Editing a nanobody against a Mor transcription activator domain-containing protein

The target was a Mor transcription activator domain-containing protein from Gluconobacter, and the sequence used may be just one domain of it. The binder was a nanobody (VHH) of 113 residues.

Target sequence: MAAVPESLACLLDSVDEDIVLAFIEGTQGQRISVPKQAEGSRLAAVYGLEIARALCRAWGGDKYVVPSCRWWRAKKYADKGLPVSDIAGRLGITRGSTYELLNRSGATLSSSRRQWQDDRQTSLF

Starting nanobody: EVQLVESGGGVVQPGGSLRLSCVASRITISTNVMAWYRQTPGNQRDWLATINAYGTPNYADSVKGRFTVSRDNAKNTVYLQMNSLRPEDTALYYCRDLNYGYWGQGTLVTVSS

Predicted starting complex, target first:
Amino acid sequence: MAAVPESLACLLDSVDEDIVLAFIEGTQGQRISVPKQAEGSRLAAVYGLEIARALCRAWGGDKYVVPSCRWWRAKKYADKGLPVSDIAGRLGITRGSTYELLNRSGATLSSSRRQWQDDRQTSLF
Amino acid sequence: EVQLVESGGGVVQPGGSLRLSCVASRITISTNVMAWYRQTPGNQRDWLATINAYGTPNYADSVKGRFTVSRDNAKNTVYLQMNSLRPEDTALYYCRDLNYGYWGQGTLVTVSS
Repeated sequence: MAAVPESLACLLDSVDEDIVLAFIEGTQGQRISVPKQAEGSRLAAVYGLEIARALCRAWGGDKYVVPSCRWWRAKKYADKGLPVSDIAGRLGITRGSTYELLNRSGATLSSSRRQWQDDRQTSLF
Repeated sequence: EVQLVESGGGVVQPGGSLRLSCVASRITISTNVMAWYRQTPGNQRDWLATINAYGTPNYADSVKGRFTVSRDNAKNTVYLQMNSLRPEDTALYYCRDLNYGYWGQGTLVTVSS
């Protein structure tokens, strides 16, 4: 429960992290007009009812800006065992920035750190 | 009770193709967002693809260009066409209903020479 912004916390309070992650990956930075009711909404048809309910509860009738939360996403990808090069691609940043982000987050993900070393050594050859 | 039943898994050579199916019963999925995940031993389930109620797909970078998700609402079914398969695609593949959180039981895909 690191210091995530309320725009992410409102989703994580009631929606599985995998669903939230997929939602952010597809929509980060977009501005979404949130209806007052989730059921039957276009929001539910596009993103699923669980996302729609969480947004309507917190932001119903308002505009919602989807957060990027790169450090949170980096941590989730690292927890899944993804190599640093893949994480960098998903975040839309360089491998160097990804390493910095993971280091600053205090991520204890030896597989990601080992994958980072292997990827760097591989690219030198 | 609501069921999502995956099928179409099997053993295939690297470079091969498989088509997975997910048939829903006791729930109509035509207005629901559906997704595919996979899981290897010792790891969390990894999201692969989503298809929304309008038929618009979205893909994880690891499978873009190789996998295609589609739906046939008349058959209450979602598909995952997997091409150019690699050994690292070996996993248990799951279908999920993102409107209500239901999971299928999974179908095993093994890619080996």

The starting design had no well-defined placement on the target, so none of its residues could be assigned a contact. All structures and changes in binding described here were computed by a model, and none was measured. Each step made one edit to the current lead, meaning the best design so far, and was compared with it. Residues are numbered sequentially along each chain, without an antibody numbering scheme.

Step 1. N99->Y replaced a small amide in the nanobody's CDR3, with no known partner, by a large aromatic ring. The edit was predicted to be damaging. The variant still had no settled position on the target, so no contact explained the loss.

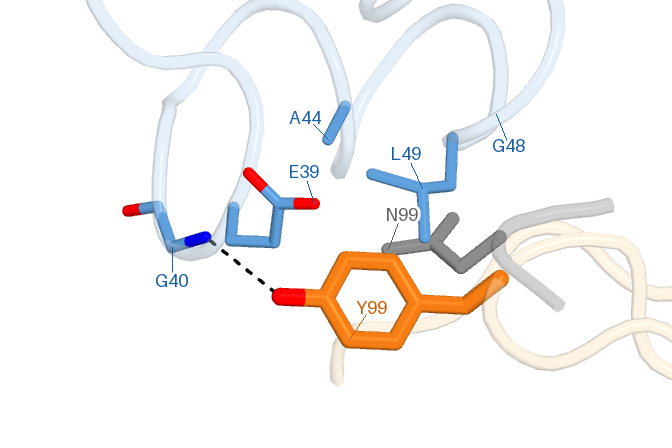
Close-up of N99->Y with target E39, G40, A44, G48 and L49, showing the old side chain in gray, the new one in orange and target residues in blue. Here and below, any dashes link polar atoms that lie close in one sampled model; the discussion ignores those that don't recur across predictions.

Step 2. L98->K put a flexible, positively charged side chain in place of the neighbouring CDR3 leucine, which also lacked an assigned contact. By the score, the variant was inferior. Lysine is costly to bury, but with the placement still uncertain, that explanation was only a guess.

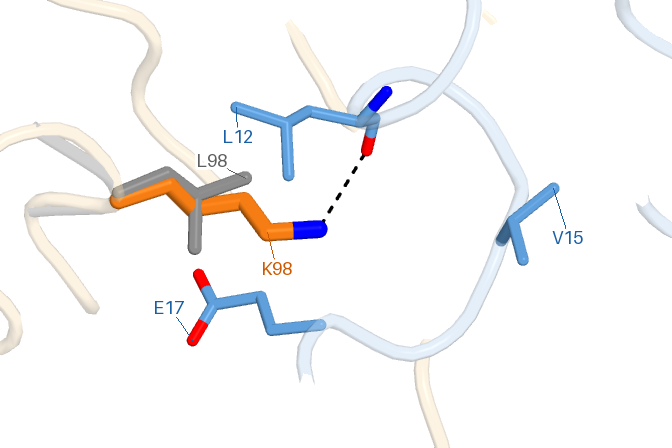
L98->K with target L12, V15 and E17, the old binder laid onto the new pose.

Step 3. In CDR2, Y54->T exchanged an aromatic ring of unknown role for a short side chain that kept a hydroxyl. The model predicted a damaging effect. No reliable binding mode emerged to show why.

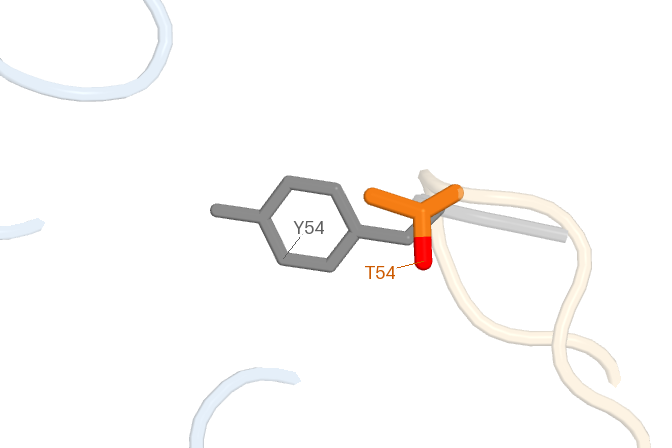
Y54->T, with the old binder laid onto the new pose and no target residue near enough to draw.

Step 4. V33->T kept the branched shape of a CDR1 valine, as yet without a defined partner, while turning one methyl into a hydroxyl. This design scored as inferior. Its position remained unresolved, so the cost of the added polarity could not be traced to any contact.

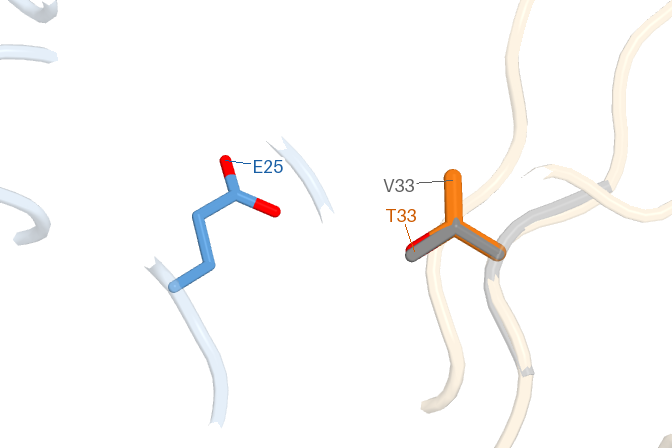
V33->T with target E25, the old binder laid onto the new pose.

Step 5. Y100->E swapped a CDR3 tyrosine, whose contacts were unknown, for an acid. The swap was predicted to be damaging. It removed a broad ring and added a charge at once, and the uncertain complex could not tell those effects apart.

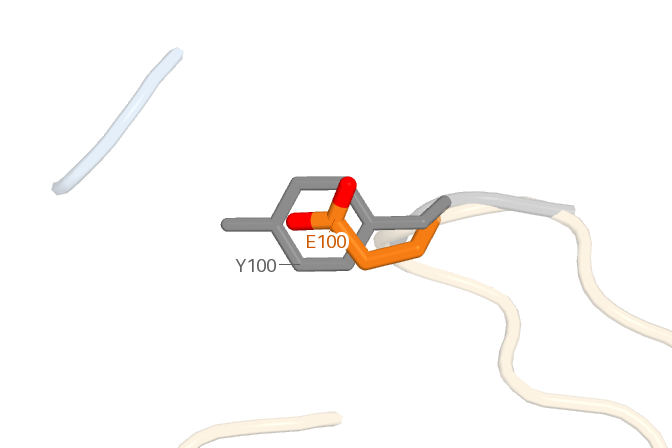
Y100->E, with the old binder laid onto the new pose and no target residue within drawing range.

Step 6. Y54->W enlarged the CDR2 aromatic, which still had no assigned partner. The result was inferior by the score, and the nanobody again failed to settle. Neither a smaller nor a larger side chain had matched tyrosine here.

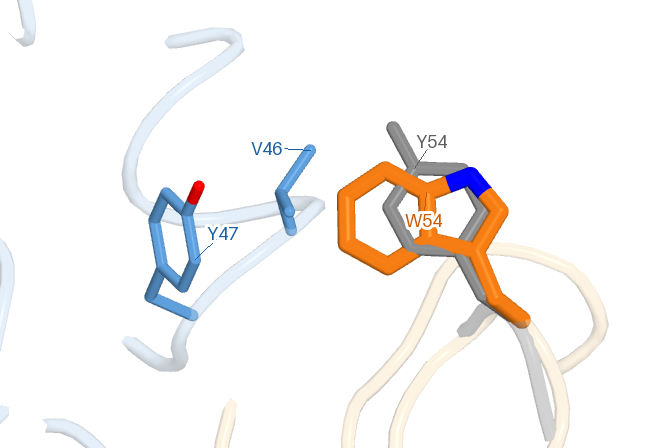
Y54->W with target V46 and Y47, the old binder laid onto the new pose.

Step 7. L98->V kept this CDR3 position hydrophobic but shortened it, again with no contact to go by. The predicted effect was damaging. Valine has less reach than leucine, although no dependable interface was available to test that idea.

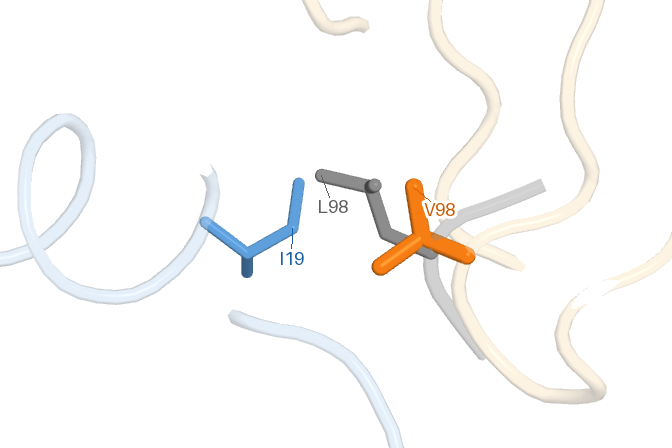
L98->V with target I19.

Step 8. N52->W introduced a bulky indole in place of a small CDR2 amide with no established contact. The score placed it as inferior to the current lead. The added surface did not anchor the nanobody, and after this run of edits the starting design remained the current lead.

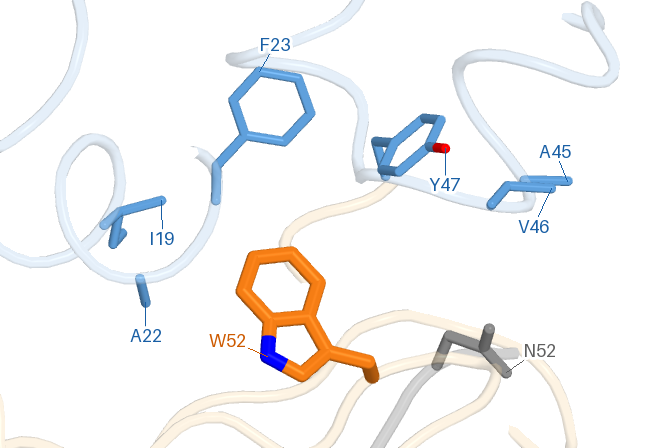
N52->W with target I19, A22, F23, A45, V46 and Y47.

Step 9. V33->E placed a negative charge at the CDR1 valine, whose surroundings were still undefined. It was predicted to be damaging, and the placement stayed uncertain. Both polar replacements had fared worse than valine, hinting at a preference for a nonpolar side chain.

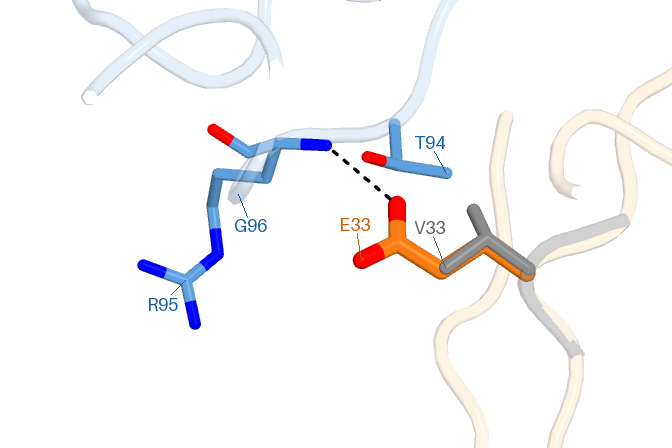
V33->E with target T94, R95 and G96, the old binder laid onto the new pose.

Step 10. T56->E replaced a CDR2 threonine, likewise without a known partner, by a longer, acidic side chain. The edit was predicted to be strongly advantageous, and the variant became the current lead. The nanobody now took up a defined position, yet its E56 made no consistent contact with the target. The contacts therefore did not explain the gain, which may have come indirectly, through loop shape or overall charge.

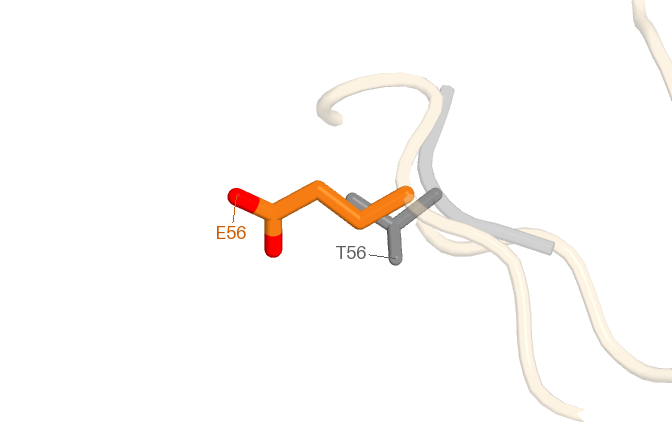
T56->E, with no target residue close enough to be drawn.

Step 11. L98->F put an aromatic ring at the CDR3 leucine, which in the current lead rested against target I19. The variant was superior by the score and was carried forward, keeping E56. Its F98 lay against both I19 and A22 on a target helix and formed main-chain hydrogen bonds with target L49 and E50. The nanobody's N99 gained a hydrogen bond to the backbone of target L49 but lost its contact with target G48, and framework S62 lost a hydrogen bond to target R90. The ring probably covered the hydrophobic patch more fully and seated the loop for backbone pairing, which would also fit the poorer results with lysine and valine.

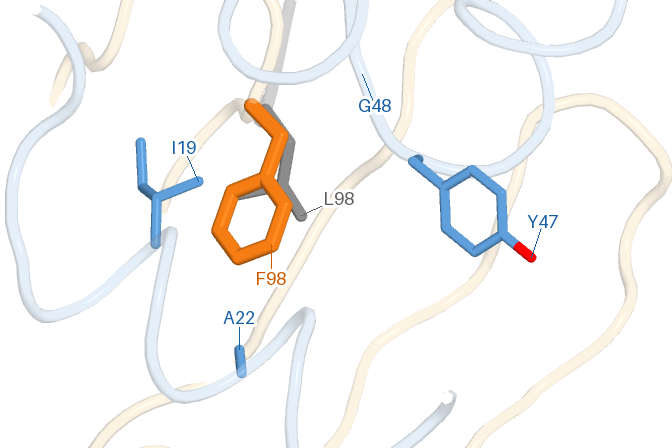
L98->F with target I19, A22, Y47 and G48.

Step 12. F98->Y added a hydroxyl to the ring that lay against target I19 and A22. This small addition was predicted to be severely damaging. Tyrosine kept I19 and the main-chain bonds but no longer engaged A22, while framework A60 and D61 lost their contacts with target R90 and G89, respectively. The site apparently had little room for a polar tip, and accommodating one may have shifted the whole nanobody. Phenylalanine stayed.

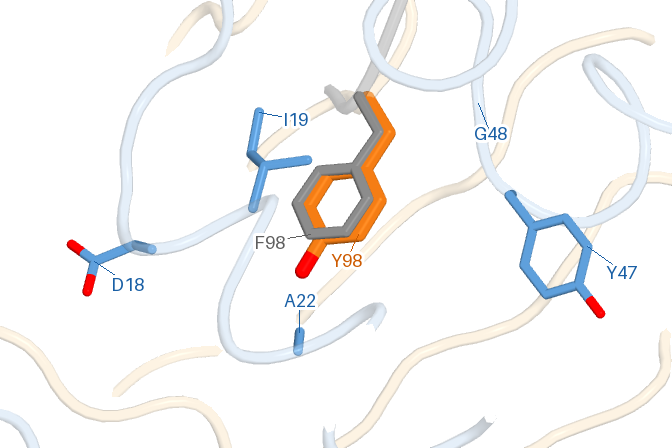
F98->Y with target D18, I19, A22, Y47 and G48.

Step 13. Y100->V shrank the CDR3 tyrosine that leaned on target L49. By the score, the variant was far inferior. Valine only grazed target E50, the nanobody's F98 lost its main-chain bond to that residue, and its R96 no longer rested against target D16. The ring seemed to brace the loop as well as cover L49, a job that glutamate would also be poorly suited to.

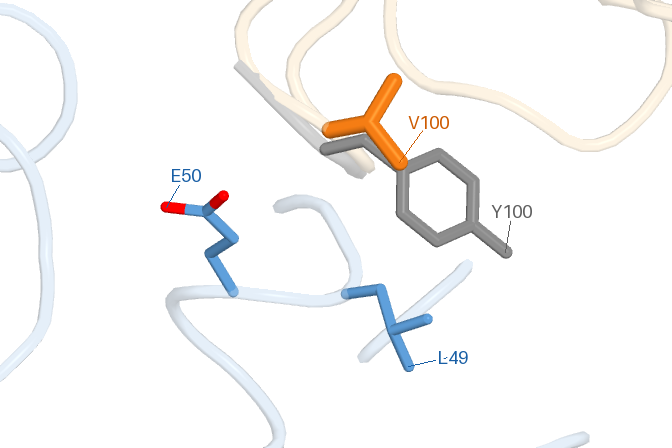
Y100->V with target L49 and E50.

Step 14. N58->D turned a CDR2 amide that just brushed target G26 into an acid of nearly the same shape. The model predicted a heavily damaging effect, and the nanobody lost its defined placement. So light a contact could hardly account for this, but repulsion from the nearby target E25 was a plausible cause.

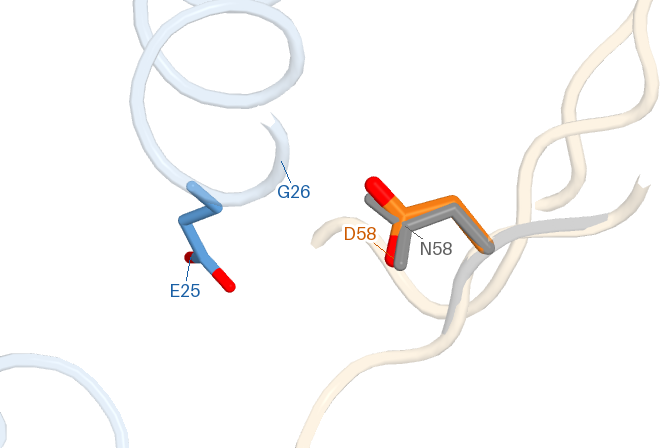
N58->D with target E25 and G26, the variant laid onto the earlier design's pose.

Step 15. G101->I added a branched side chain at a CDR3 glycine that lightly touched target I19 and E50. The design was inferior by the score. Isoleucine found no lasting contact, the nanobody's F98 lost its main-chain bond to target E50, and its Y100 came away from target L49. Glycine's small size or backbone freedom probably allowed its neighbours to sit properly.

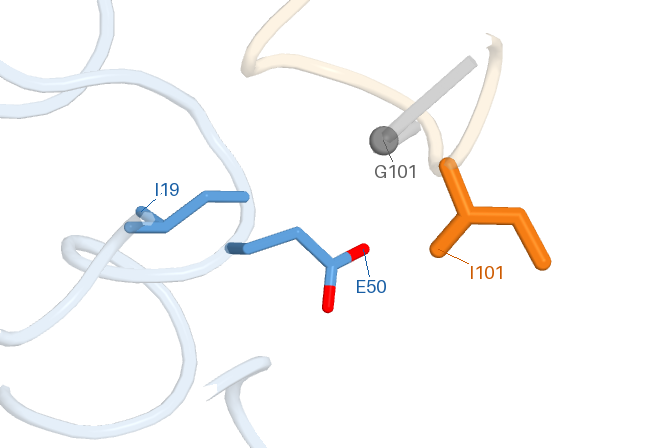
G101->I with target I19 and E50.

Step 16. V33->L lengthened the CDR1 valine, which nestled against target V46, Y47 and G48. The edit was predicted to be highly damaging, and no reliable placement remained. Since leucine is also hydrophobic, shape was the likely problem. Together with the threonine and glutamate results, this suggested a snug site needing a side chain both compact and nonpolar.

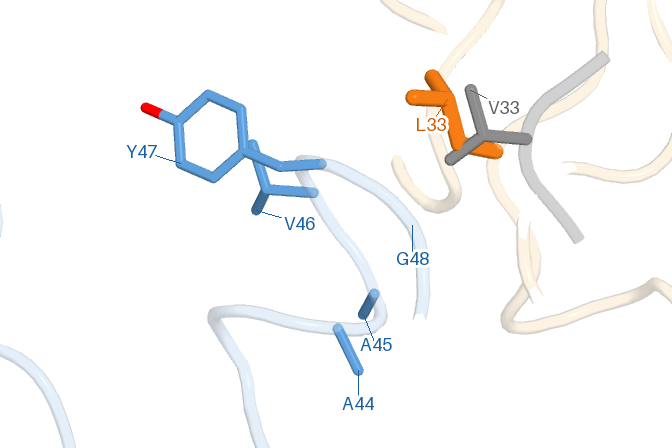
V33->L with target A44, A45, V46, Y47 and G48.

Step 17. N99->D changed the CDR3 asparagine that touched target L49 and hydrogen-bonded to its backbone. The variant scored as far inferior, and its position on the target became uncertain. Aspartate cannot donate a hydrogen bond as the amide can, and it would bring a negative charge near target E50. Either could explain the loss, and the tyrosine tried earlier had also lacked the amide.

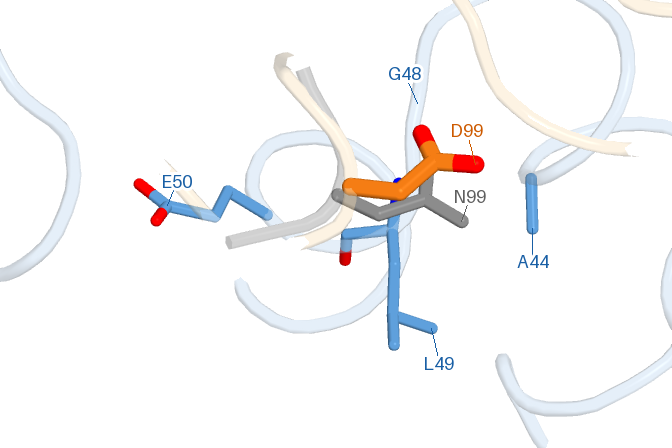
N99->D with target A44, G48, L49 and E50, the variant laid onto the earlier design's pose.

Step 18. Y54->E put an acid in place of the CDR2 ring that lay across target R42, A45 and V46. Although an arginine was nearby, the predicted effect was strongly damaging. The nanobody adopted a different pose, with its E54 against target T94. The original site probably depended on a ring of tyrosine's size more than on charge pairing, since threonine and tryptophan had also fared worse.

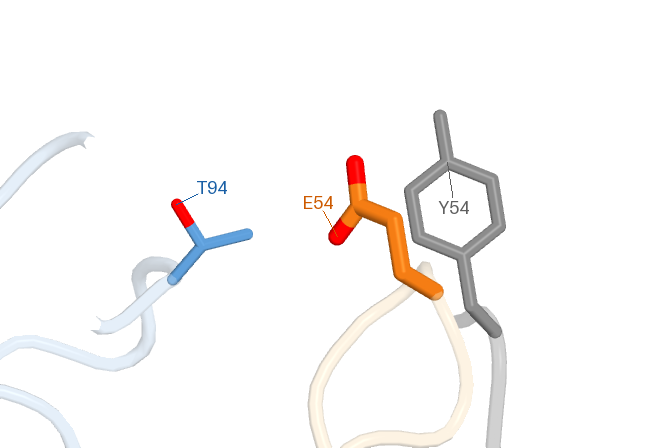
Y54->E with target T94, the old binder laid onto the new pose.

The best design overall was the one from step 11, carrying T56->E/L98->F. It was far superior to the start by the score, and its interface was predicted with confidence.

Final nanobody: EVQLVESGGGVVQPGGSLRLSCVASRITISTNVMAWYRQTPGNQRDWLATINAYGEPNYADSVKGRFTVSRDNAKNTVYLQMNSLRPEDTALYYCRDFNYGYWGQGTLVTVSS

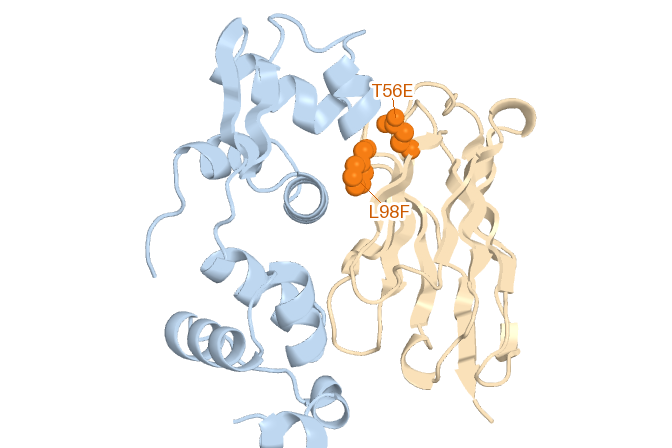
The whole final complex, with the target in pale blue, the binder in pale orange and the side chains that differ from the start as orange spheres.

For this target, the predictions favored a CDR3 that combined hydrophobic contact with backbone pairing. They called for phenylalanine at binder position 98, against target I19 and A22, with its main chain bonded to target L49 and E50. Beside it they favored an amide at 99 and an aromatic ring at 100, both engaging target L49, and glycine at 101. Along target R42 to G48, the preferred binder residues were a compact valine at 33 and tyrosine at 54, supported by N52 and A53. Glutamate was favored at binder position 56, for reasons the contacts did not reveal.

The modelled interface also relied on residues that were never edited. Binder R96 formed a salt bridge with target D16, and framework D46 formed one with target R90. Binder Y37 hydrogen-bonded to the backbone of target D18, W47 lay against target A22 and E25, and binder N43 to R45 ran along target D79 to G81.

The predictions argued against a polar tip on the ring at 98, extra bulk at 33, 52 or 101, and a smaller side chain at 54 or 100. They also disfavored acids at 33, 54, 58, 99 and 100. Edits tried only on the unsettled starting design gave the weaker evidence, and the clearest pattern came from the defined interface, where even near-identical side chains were poor substitutes.